A binder to this zinc ribbon domain-containing protein from an unclassified Spiroplasma faced a chemically mixed site. Helices and loops placed aliphatic and aromatic side chains, which favor burial, beside charged and amide groups, which are costly to strip of water without a polar partner. The starting binder was a 112-residue nanobody.

Target sequence: MSDGNKNYKKCQSCALAINNDKNRGTNEDGTLSAKYCWHCYKNGQFTQPNINCDEMQQISFSFFKKQHPIKAFFFRKSYFKAIAKLSRWMDKNK

Starting nanobody: EVQLVESGGGLVQAGGSLRLSCVASGITVEDSLLAWYRQPPGNERDWVATIVEDLLVYADSVKGRFTVSRDNAKNTLYLQMNSLEPEDTATYYCWDDYNRIWGQGTLVTVSS

Folding the sequences together gives this model.
């Protein structure tokens, strides 16, 4: 199983697309994060470290709703479930 | 053009209160994802609070002491700071997440 240094296509905190390197966050050593976007992760730290999954679901959905209002109208529950499955929220040690 | 202008900072004694204002132009605060951050002297910028729609989220260090609110008629975001401690000394910044714009900051100094 080759899951180590896998580059994710979306931020594992907020679901922002990060297949474009300019959207990636940074690790403590300055290299680009494989998992997180620039908004959520800087210098090896989460920018909002004590936010919980429920709060991130609401914040991320508000951004999604602004970009895709028709999809947001129909897919709120699915969007929230997708956020909850991101690795930040399923792994207490990451 | 989006602009955020903070004001209300100053010198206050420990235990005191201040209200900071962030006047916005080019956006509507009611429809925006906004936040307060602060940068203590010689340190990195720390998150303080986020507001979007009816959701308010606070950093643990300020819960119960700080309150965020909006005045939609004045297009202004507020930070009410109570029970101030010397550790709250920082430059406070307003942040617009959608447009990725910072304000210029307002300095709060809490003396013992």
């Amino acid at each position: 199983m080759s899951d180590g240094n896998k580059n994710y296509k979306k931020c594992q905190s907020c679901a922002l697309a990060i297949n474009n390197d300019k959207n990636r966050g940074t690790n403590e050593d300055g290299t680009l994060s494989a998992k997180y976007c620039w908004h959520c992760y800087k210098n090896g730290q989460f920018t909002q470290p004590n936010i919980n999954c429920d709060e991130m679901q609401q914040i991320s959905f508000s951004f999604f709703k602004k970009q895709h209002p028709i999809k947001a109208f129909f897919f709120r529950k699915s969007y929230f479930k997708a956020i909850a499955k991101l690795s930040r929220w399923m792994d207490k040690n990451k | 053009e989006v602009q955020l202008v903070e004001s209300g900072g100053g010198l206050v004694q420990a235990g005191g209160s201040l209200r900071l204002s962030c006047v916005a132009s080019g956006i509507t605060v009611e429809d925006s994802l906004l936040a307060w951050y602060r940068q203590p002297p010689g340190n990195e910028r720390d998150w303080v609070a986020t507001i979007v729609e009816d959701l308010l989220v606070y950093a643990d260090s300020v819960k119960g002491r700080f309150t965020v609110s909006r005045d939609n008629a004045k297009n202004t975001l507020y930070l009410q700071m109570n029970s101030l401690e010397p550790e709250d000394t920082a430059t406070y910044y307003c942040w617009d997440d959608y447009n990725r714009i910072w304000g210029q900051g307002t300095l709060v100094t809490v003396s013992s």

All structures and binding effects described here were computed, and none was measured. Residues were numbered sequentially along each chain, without an antibody numbering scheme. Mutations always refer to the nanobody, and each candidate was built from and compared with the working design, the best up to that point.

## Candidate 1: position 98

Tyr98→Glu replaced a CDR3 ring that lay against target Phe63 and Lys66 and hydrogen-bonded to the Ser62 backbone. The mutation was expected to hurt severely. No reliable binding mode emerged, probably because a carboxylate could not replace aromatic packing, even near a lysine.

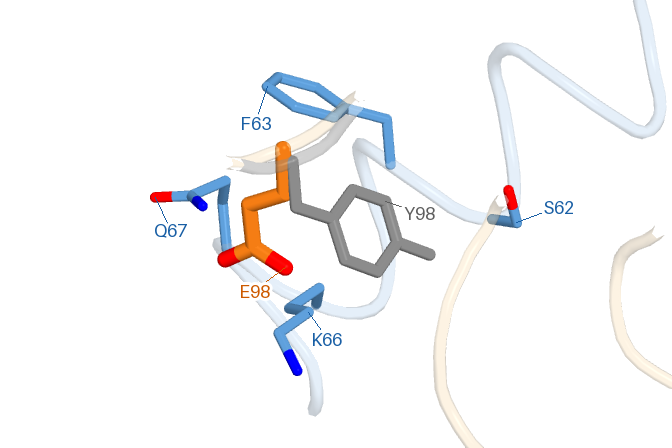
Tyr98→Glu overlaid on the earlier pose near target Ser62, Phe63 and Lys66, with the old side chain gray, the new one orange and target residues blue. In every panel, a dashed line is a polar contact in that particular model; only those that persist from model to model count as bonds in the text.

## Candidate 2: positions 32, 53 and 55

Ser32→Asn + Glu53→Asp + Leu55→Met altered a serine without a steady partner, a salt bridge to target Lys65, and a leucine touching target Glu55, Gln58 and Ile59. Together they were expected to hurt badly. The complex became uncertain; the shorter aspartate might have fallen short of Lys65, but no mutation was isolated.

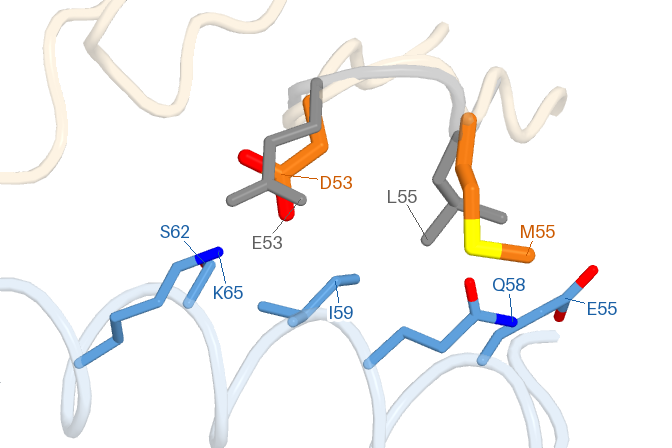
Leu55→Met and Glu53→Asp overlaid on the earlier pose near target Glu55, Gln58, Ile59 and Lys65.

## Candidate 3: positions 55, 58 and 97

Leu55→Pro + Tyr58→His + Asp97→His changed the same leucine, a residue whose backbone bonded to target Asn50, and a hydrogen-bond partner of target His39. The set was expected to hurt greatly, leaving no dependable pose. Proline might have distorted CDR2, or histidine might have paired poorly with His39.

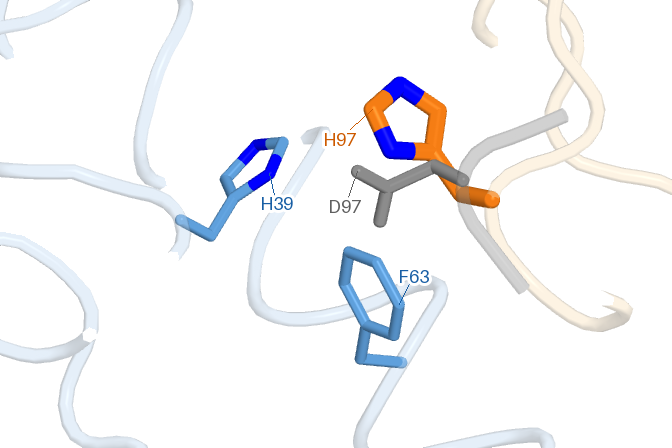
Asp97→His beside target His39 and Phe63.

## Candidate 4: positions 53, 57 and 97

Glu53→Asp + Val57→Thr + Asp97→Leu affected contacts with target Lys65, Glu55 and His39, respectively. This candidate was expected to hurt substantially. Its placement was unresolved, although leucine could not have kept aspartate's side-chain hydrogen bonding.

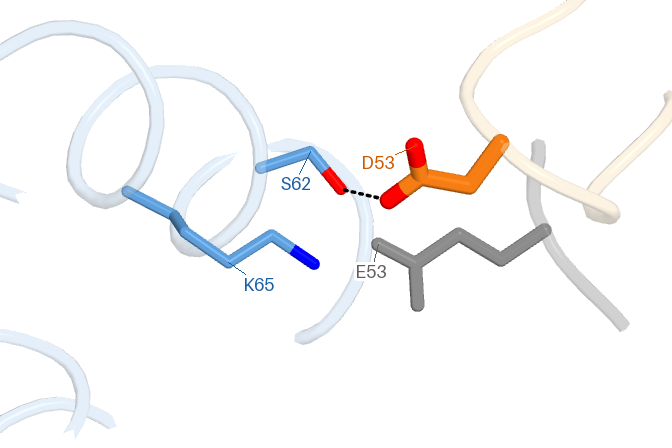
Glu53→Asp near target Ser62 and Lys65.

## Candidate 5: positions 57, 58 and 98

Val57→Thr + Tyr58→Gln + Tyr98→Ile replaced residues meeting target Glu55, Asn50 and the surface around Phe63. The trio was expected to hurt sharply and gave no trustworthy complex. Loss of the ring at 98 was one plausible cause, as in candidate 1.

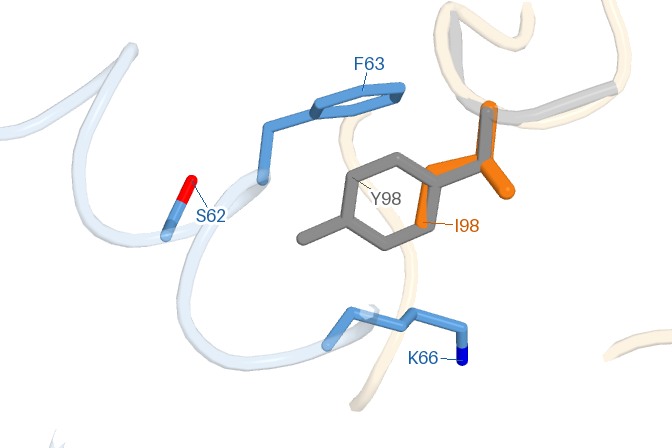
Tyr98→Ile overlaid on the earlier pose near target Ser62, Phe63 and Lys66.

## Candidate 6: positions 55, 57 and 100

In Leu55→Ile + Val57→Thr + Arg100→Tyr, the first two original residues touched target Glu55, and the arginine rested on target Trp38. These changes were expected to hurt heavily. With no settled pose, altered branching, added polarity and the lost cation beside tryptophan all remained possible explanations.

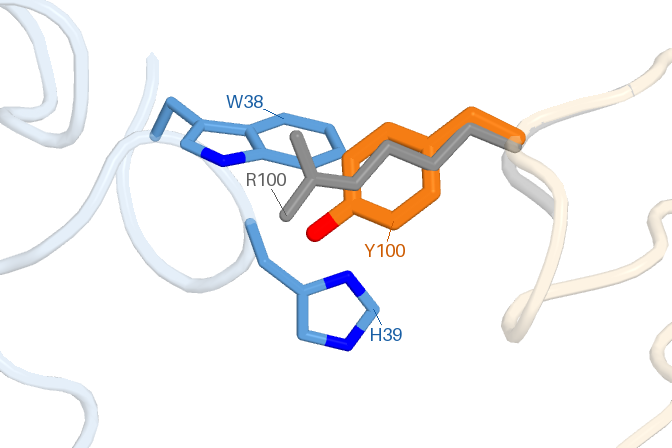
Arg100→Tyr overlaid on the earlier pose near target Trp38 and His39.

## Candidate 7: positions 52, 55 and 95

Val52→Leu + Leu55→Met + Trp95→Thr changed a valine grazing target Ile59 and Ser62, the leucine against target Glu55, Gln58 and Ile59, and a tryptophan against target Trp38. The combination was expected to help and became the working design.

Leu52 packed against target Gln58, Ile59 and Ser62, Met55 kept its predecessor's partners, and Thr95 had no lasting contact. The nanobody's Glu53 salt bridge and Tyr58 backbone bond disappeared. Fuller coverage of the helix might have outweighed these losses.

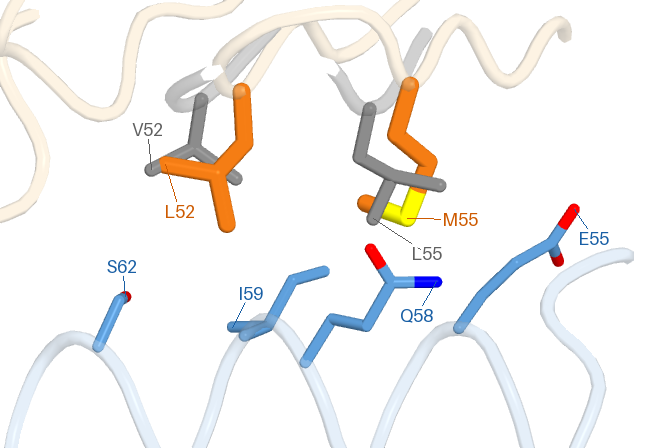
Leu55→Met and Val52→Leu against target Glu55, Gln58, Ile59 and Ser62.

## Candidate 8: positions 33, 53 and 59

Leu33→Ser + Glu53→Asp + Ala59→Val replaced a leucine against target Ile59 and Phe63, a now unpaired glutamate, and an alanine brushing target Asn50. All three were carried forward, as the set was expected to help.

The new side chains made little or no contact. Elsewhere, nanobody Ser32 bonded to target Lys66, Glu44 formed a salt bridge with target Lys42, and Thr50 met target Ile59, while nanobody Asp60, Asp97 and Tyr98 each lost an interaction. The smaller residue at 33 perhaps let the interface resettle.

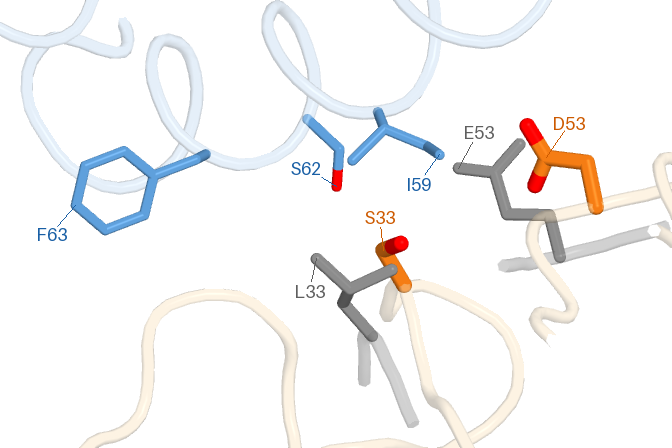
Leu33→Ser and Glu53→Asp with target Ile59, Ser62 and Phe63.

## Candidate 9: positions 58, 98 and 99

Tyr58→Thr + Tyr98→Met + Asn99→Trp involved a backbone bond to target Asn50, present again in this model, a ring against target Cys14, Leu16, His39 and Phe63, and a glancing contact with target Trp38. The candidate was expected to hurt considerably.

Thr58 kept the backbone bond, but Met98 reached only His39 and Phe63, and Trp99 found no stable partner. Several neighboring contacts also vanished. Methionine probably covered the nonpolar patch less well than tyrosine.

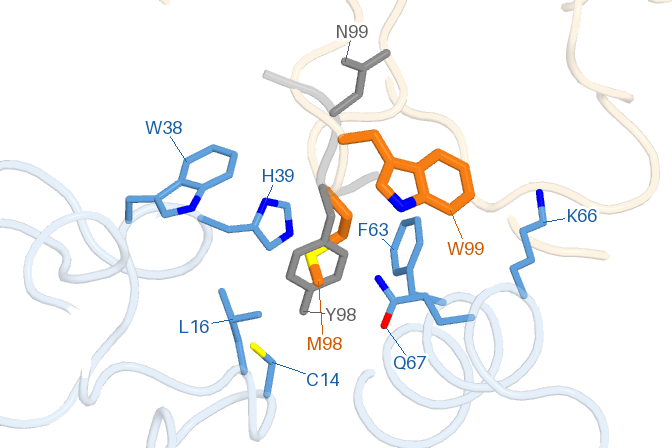
Tyr98→Met and Asn99→Trp near target Cys14, Leu16, Trp38, His39 and Phe63.

## Candidate 10: position 96

Asp96→Asn neutralized a residue that formed a salt bridge with target Lys66. It was expected to help and entered the working design. Asn96 had no steady partner, but nanobody Trp47 gained packing with target Ile51, and Asp97 with target His39. Releasing the bridge might have allowed a closer fit elsewhere.

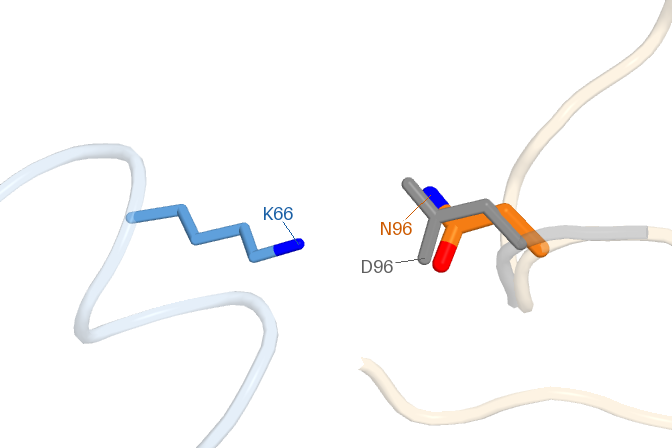
Asp96→Asn beside target Lys66.

## Candidate 11: position 50

Thr50→Ile replaced a side chain that hydrogen-bonded to target Gln48 and touched target Ile59. This single mutation was expected to hurt severely. The pose became indeterminate, suggesting that the position needed the hydroxyl or had no room for extra bulk.

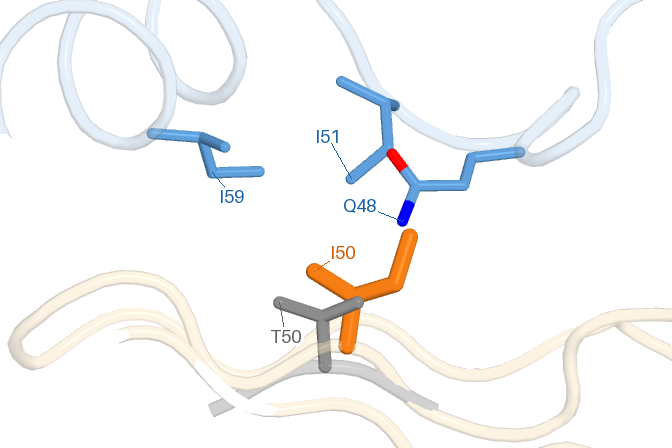
Thr50→Ile overlaid on the earlier pose near target Gln48, Ile51 and Ile59.

## Candidate 12: position 55

Met55→Ala shortened the side chain lying across target Glu55, Gln58 and Ile59. The truncation was expected to hurt greatly. No credible complex remained, presumably because a methyl group could not span that surface.

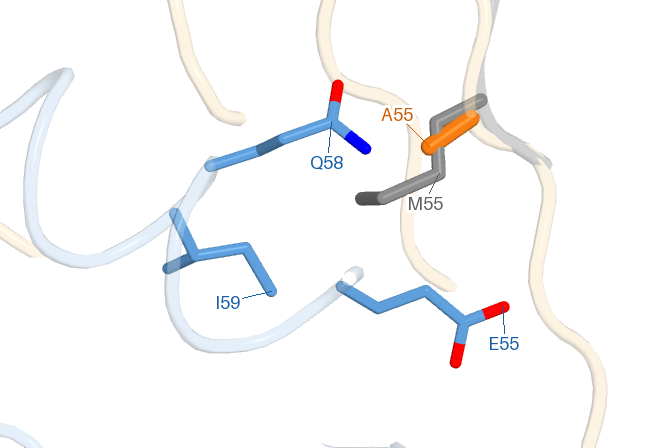
Met55→Ala overlaid on the earlier pose near target Glu55, Gln58 and Ile59.

## Candidate 13: positions 32, 52 and 100

Ser32→Asn + Leu52→Phe + Arg100→Lys changed the partner of target Lys66, the leucine on the target helix, and an arginine that touched target Trp38 and bonded to Asn23 and the Lys22 backbone. Jointly they were expected to hurt badly, and the pose was uncertain. Phenylalanine might have crowded the helix, while lysine offered fewer hydrogen-bond donors.

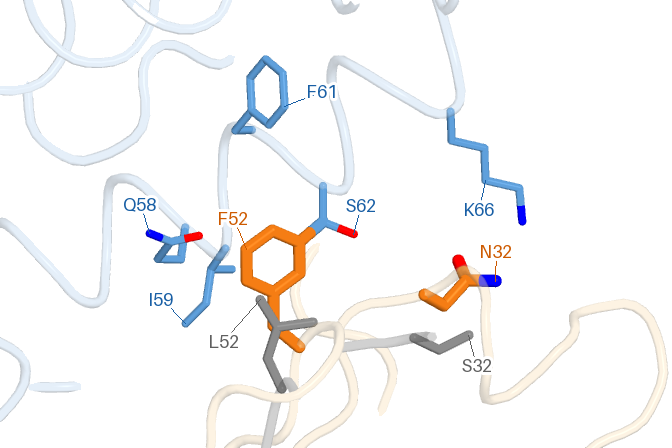
Leu52→Phe and Ser32→Asn near target Gln58, Ile59, Ser62 and Lys66.

## Candidate 14: positions 57, 59 and 97

Val57→Ala + Val59→Ala + Asp97→Glu altered packing against target Asn50, Ile51 and Glu55, a marginal contact with Asn50, and an aspartate engaging target His39 and Ile59. The three were expected to hurt substantially. No reliable arrangement was found, perhaps reflecting a gap at 57 or an overlong acid at 97.

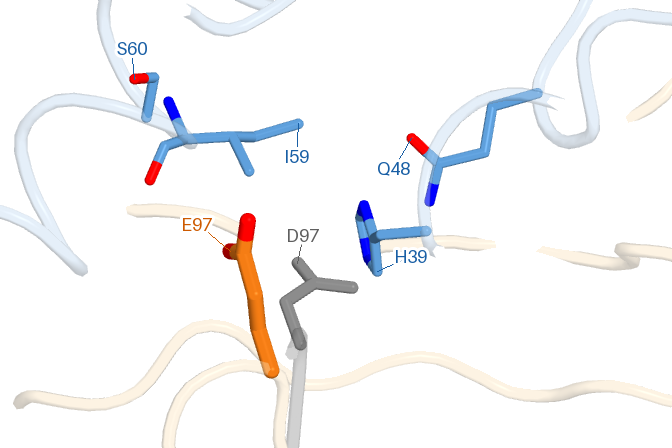
Asp97→Glu overlaid on the earlier pose near target His39, Gln48 and Ile59.

## Candidate 15: positions 52, 59 and 96

Leu52→Val + Val59→Ala + Asn96→Asp reverted a leucine against target Gln58, Ile59 and Ser62, a valine skimming target Asn50, and an unpaired asparagine. The reversions were expected to make little difference, and the working design stood.

Val52 lost Ser62, Asp96 regained its bridge to target Lys66, and contacts around Asn50 shifted. These effects might have offset one another; the contacts did not explain why undoing Asp96→Asn cost so little here.

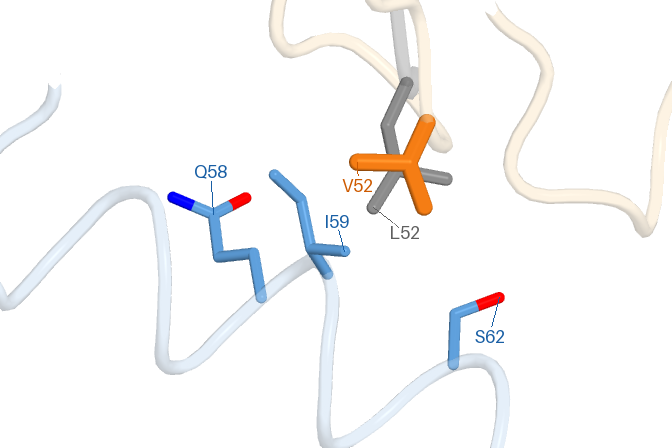
Leu52→Val beside target Gln58, Ile59 and Ser62.

## Candidate 16: position 55

Met55→Lys introduced charge where methionine touched target Glu55, Gln58 and Ile59. It was expected to hurt sharply, yielding no convincing pose. Despite the nearby glutamate, placing an ammonium group against Ile59 was probably too costly.

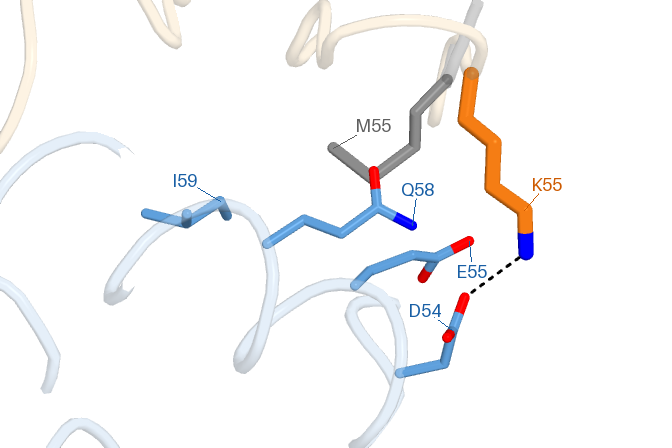
Met55→Lys near target Asp54, Glu55, Gln58 and Ile59.

## Candidate 17: positions 55, 57 and 97

Met55→Leu + Val57→Thr + Asp97→Leu changed the two residues flanking target Glu55 and the partner of target His39. This set was expected to hurt heavily, and its binding mode was unresolved. Because leucine had served at 55 in the starting design, the other two mutations were likelier causes.

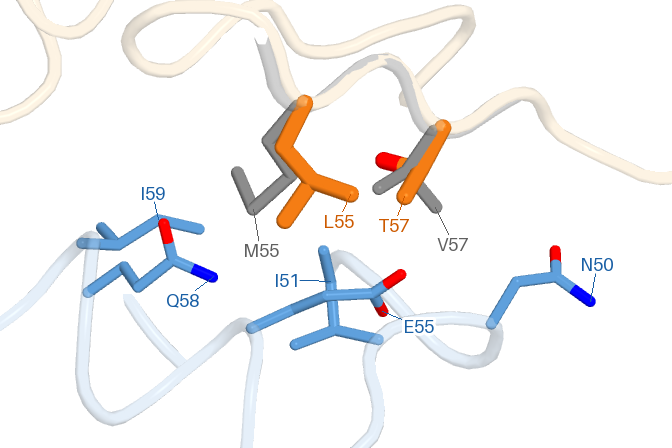
Met55→Leu and Val57→Thr overlaid on the earlier pose near target Asn50, Ile51, Glu55 and Ile59.

## What the predictions favored

The best design overall was candidate 10, carrying Leu33→Ser + Val52→Leu + Glu53→Asp + Leu55→Met + Ala59→Val + Trp95→Thr + Asp96→Asn. Its interface was modelled with confidence, and it was expected to bind far better than the start.

Final nanobody: EVQLVESGGGLVQAGGSLRLSCVASGITVEDSSLAWYRQPPGNERDWVATILDDMLVYVDSVKGRFTVSRDNAKNTLYLQMNSLEPEDTATYYCTNDYNRIWGQGTLVTVSS

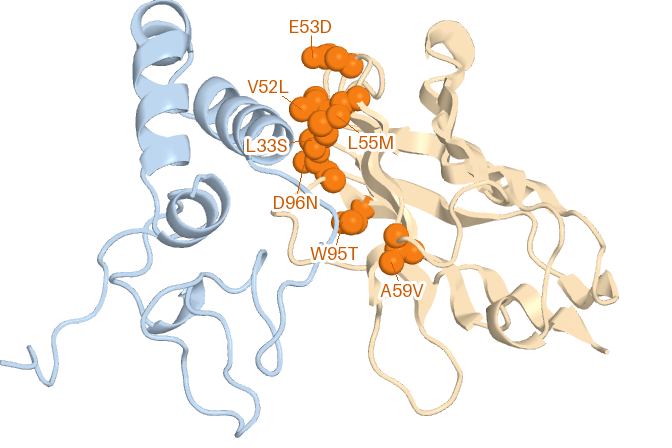
The final complex, with the target pale blue, the nanobody pale orange and side chains differing from the start as orange spheres.

The predictions favored nonpolar coverage of the target helix around Ile59, supplied by nanobody Met55 and Leu52, beside Thr50 with its hydrogen bond to target Gln48. Nanobody Trp47 and Val57 covered the loop around target Asn50, which Asp60 hydrogen-bonded. In CDR3, the preferred pattern was aromatic Tyr98 against target Cys14, Leu16 and Phe63, short acidic Asp97 at target His39, and Arg100 across target Trp38. Nanobody Ser32 and Glu44 added polar contacts to target lysines.

The clearest things to avoid, each tested alone, were alanine or lysine at nanobody position 55, isoleucine at 50 and glutamate at 98. Every candidate that changed 57, 97 or 100 also fared much worse, though always with accompanying mutations. Salt bridges to target Lys65 and Lys66 appeared dispensable, so the predictions favored preserving close packing and well-placed hydrogen bonds over pursuing charge pairs.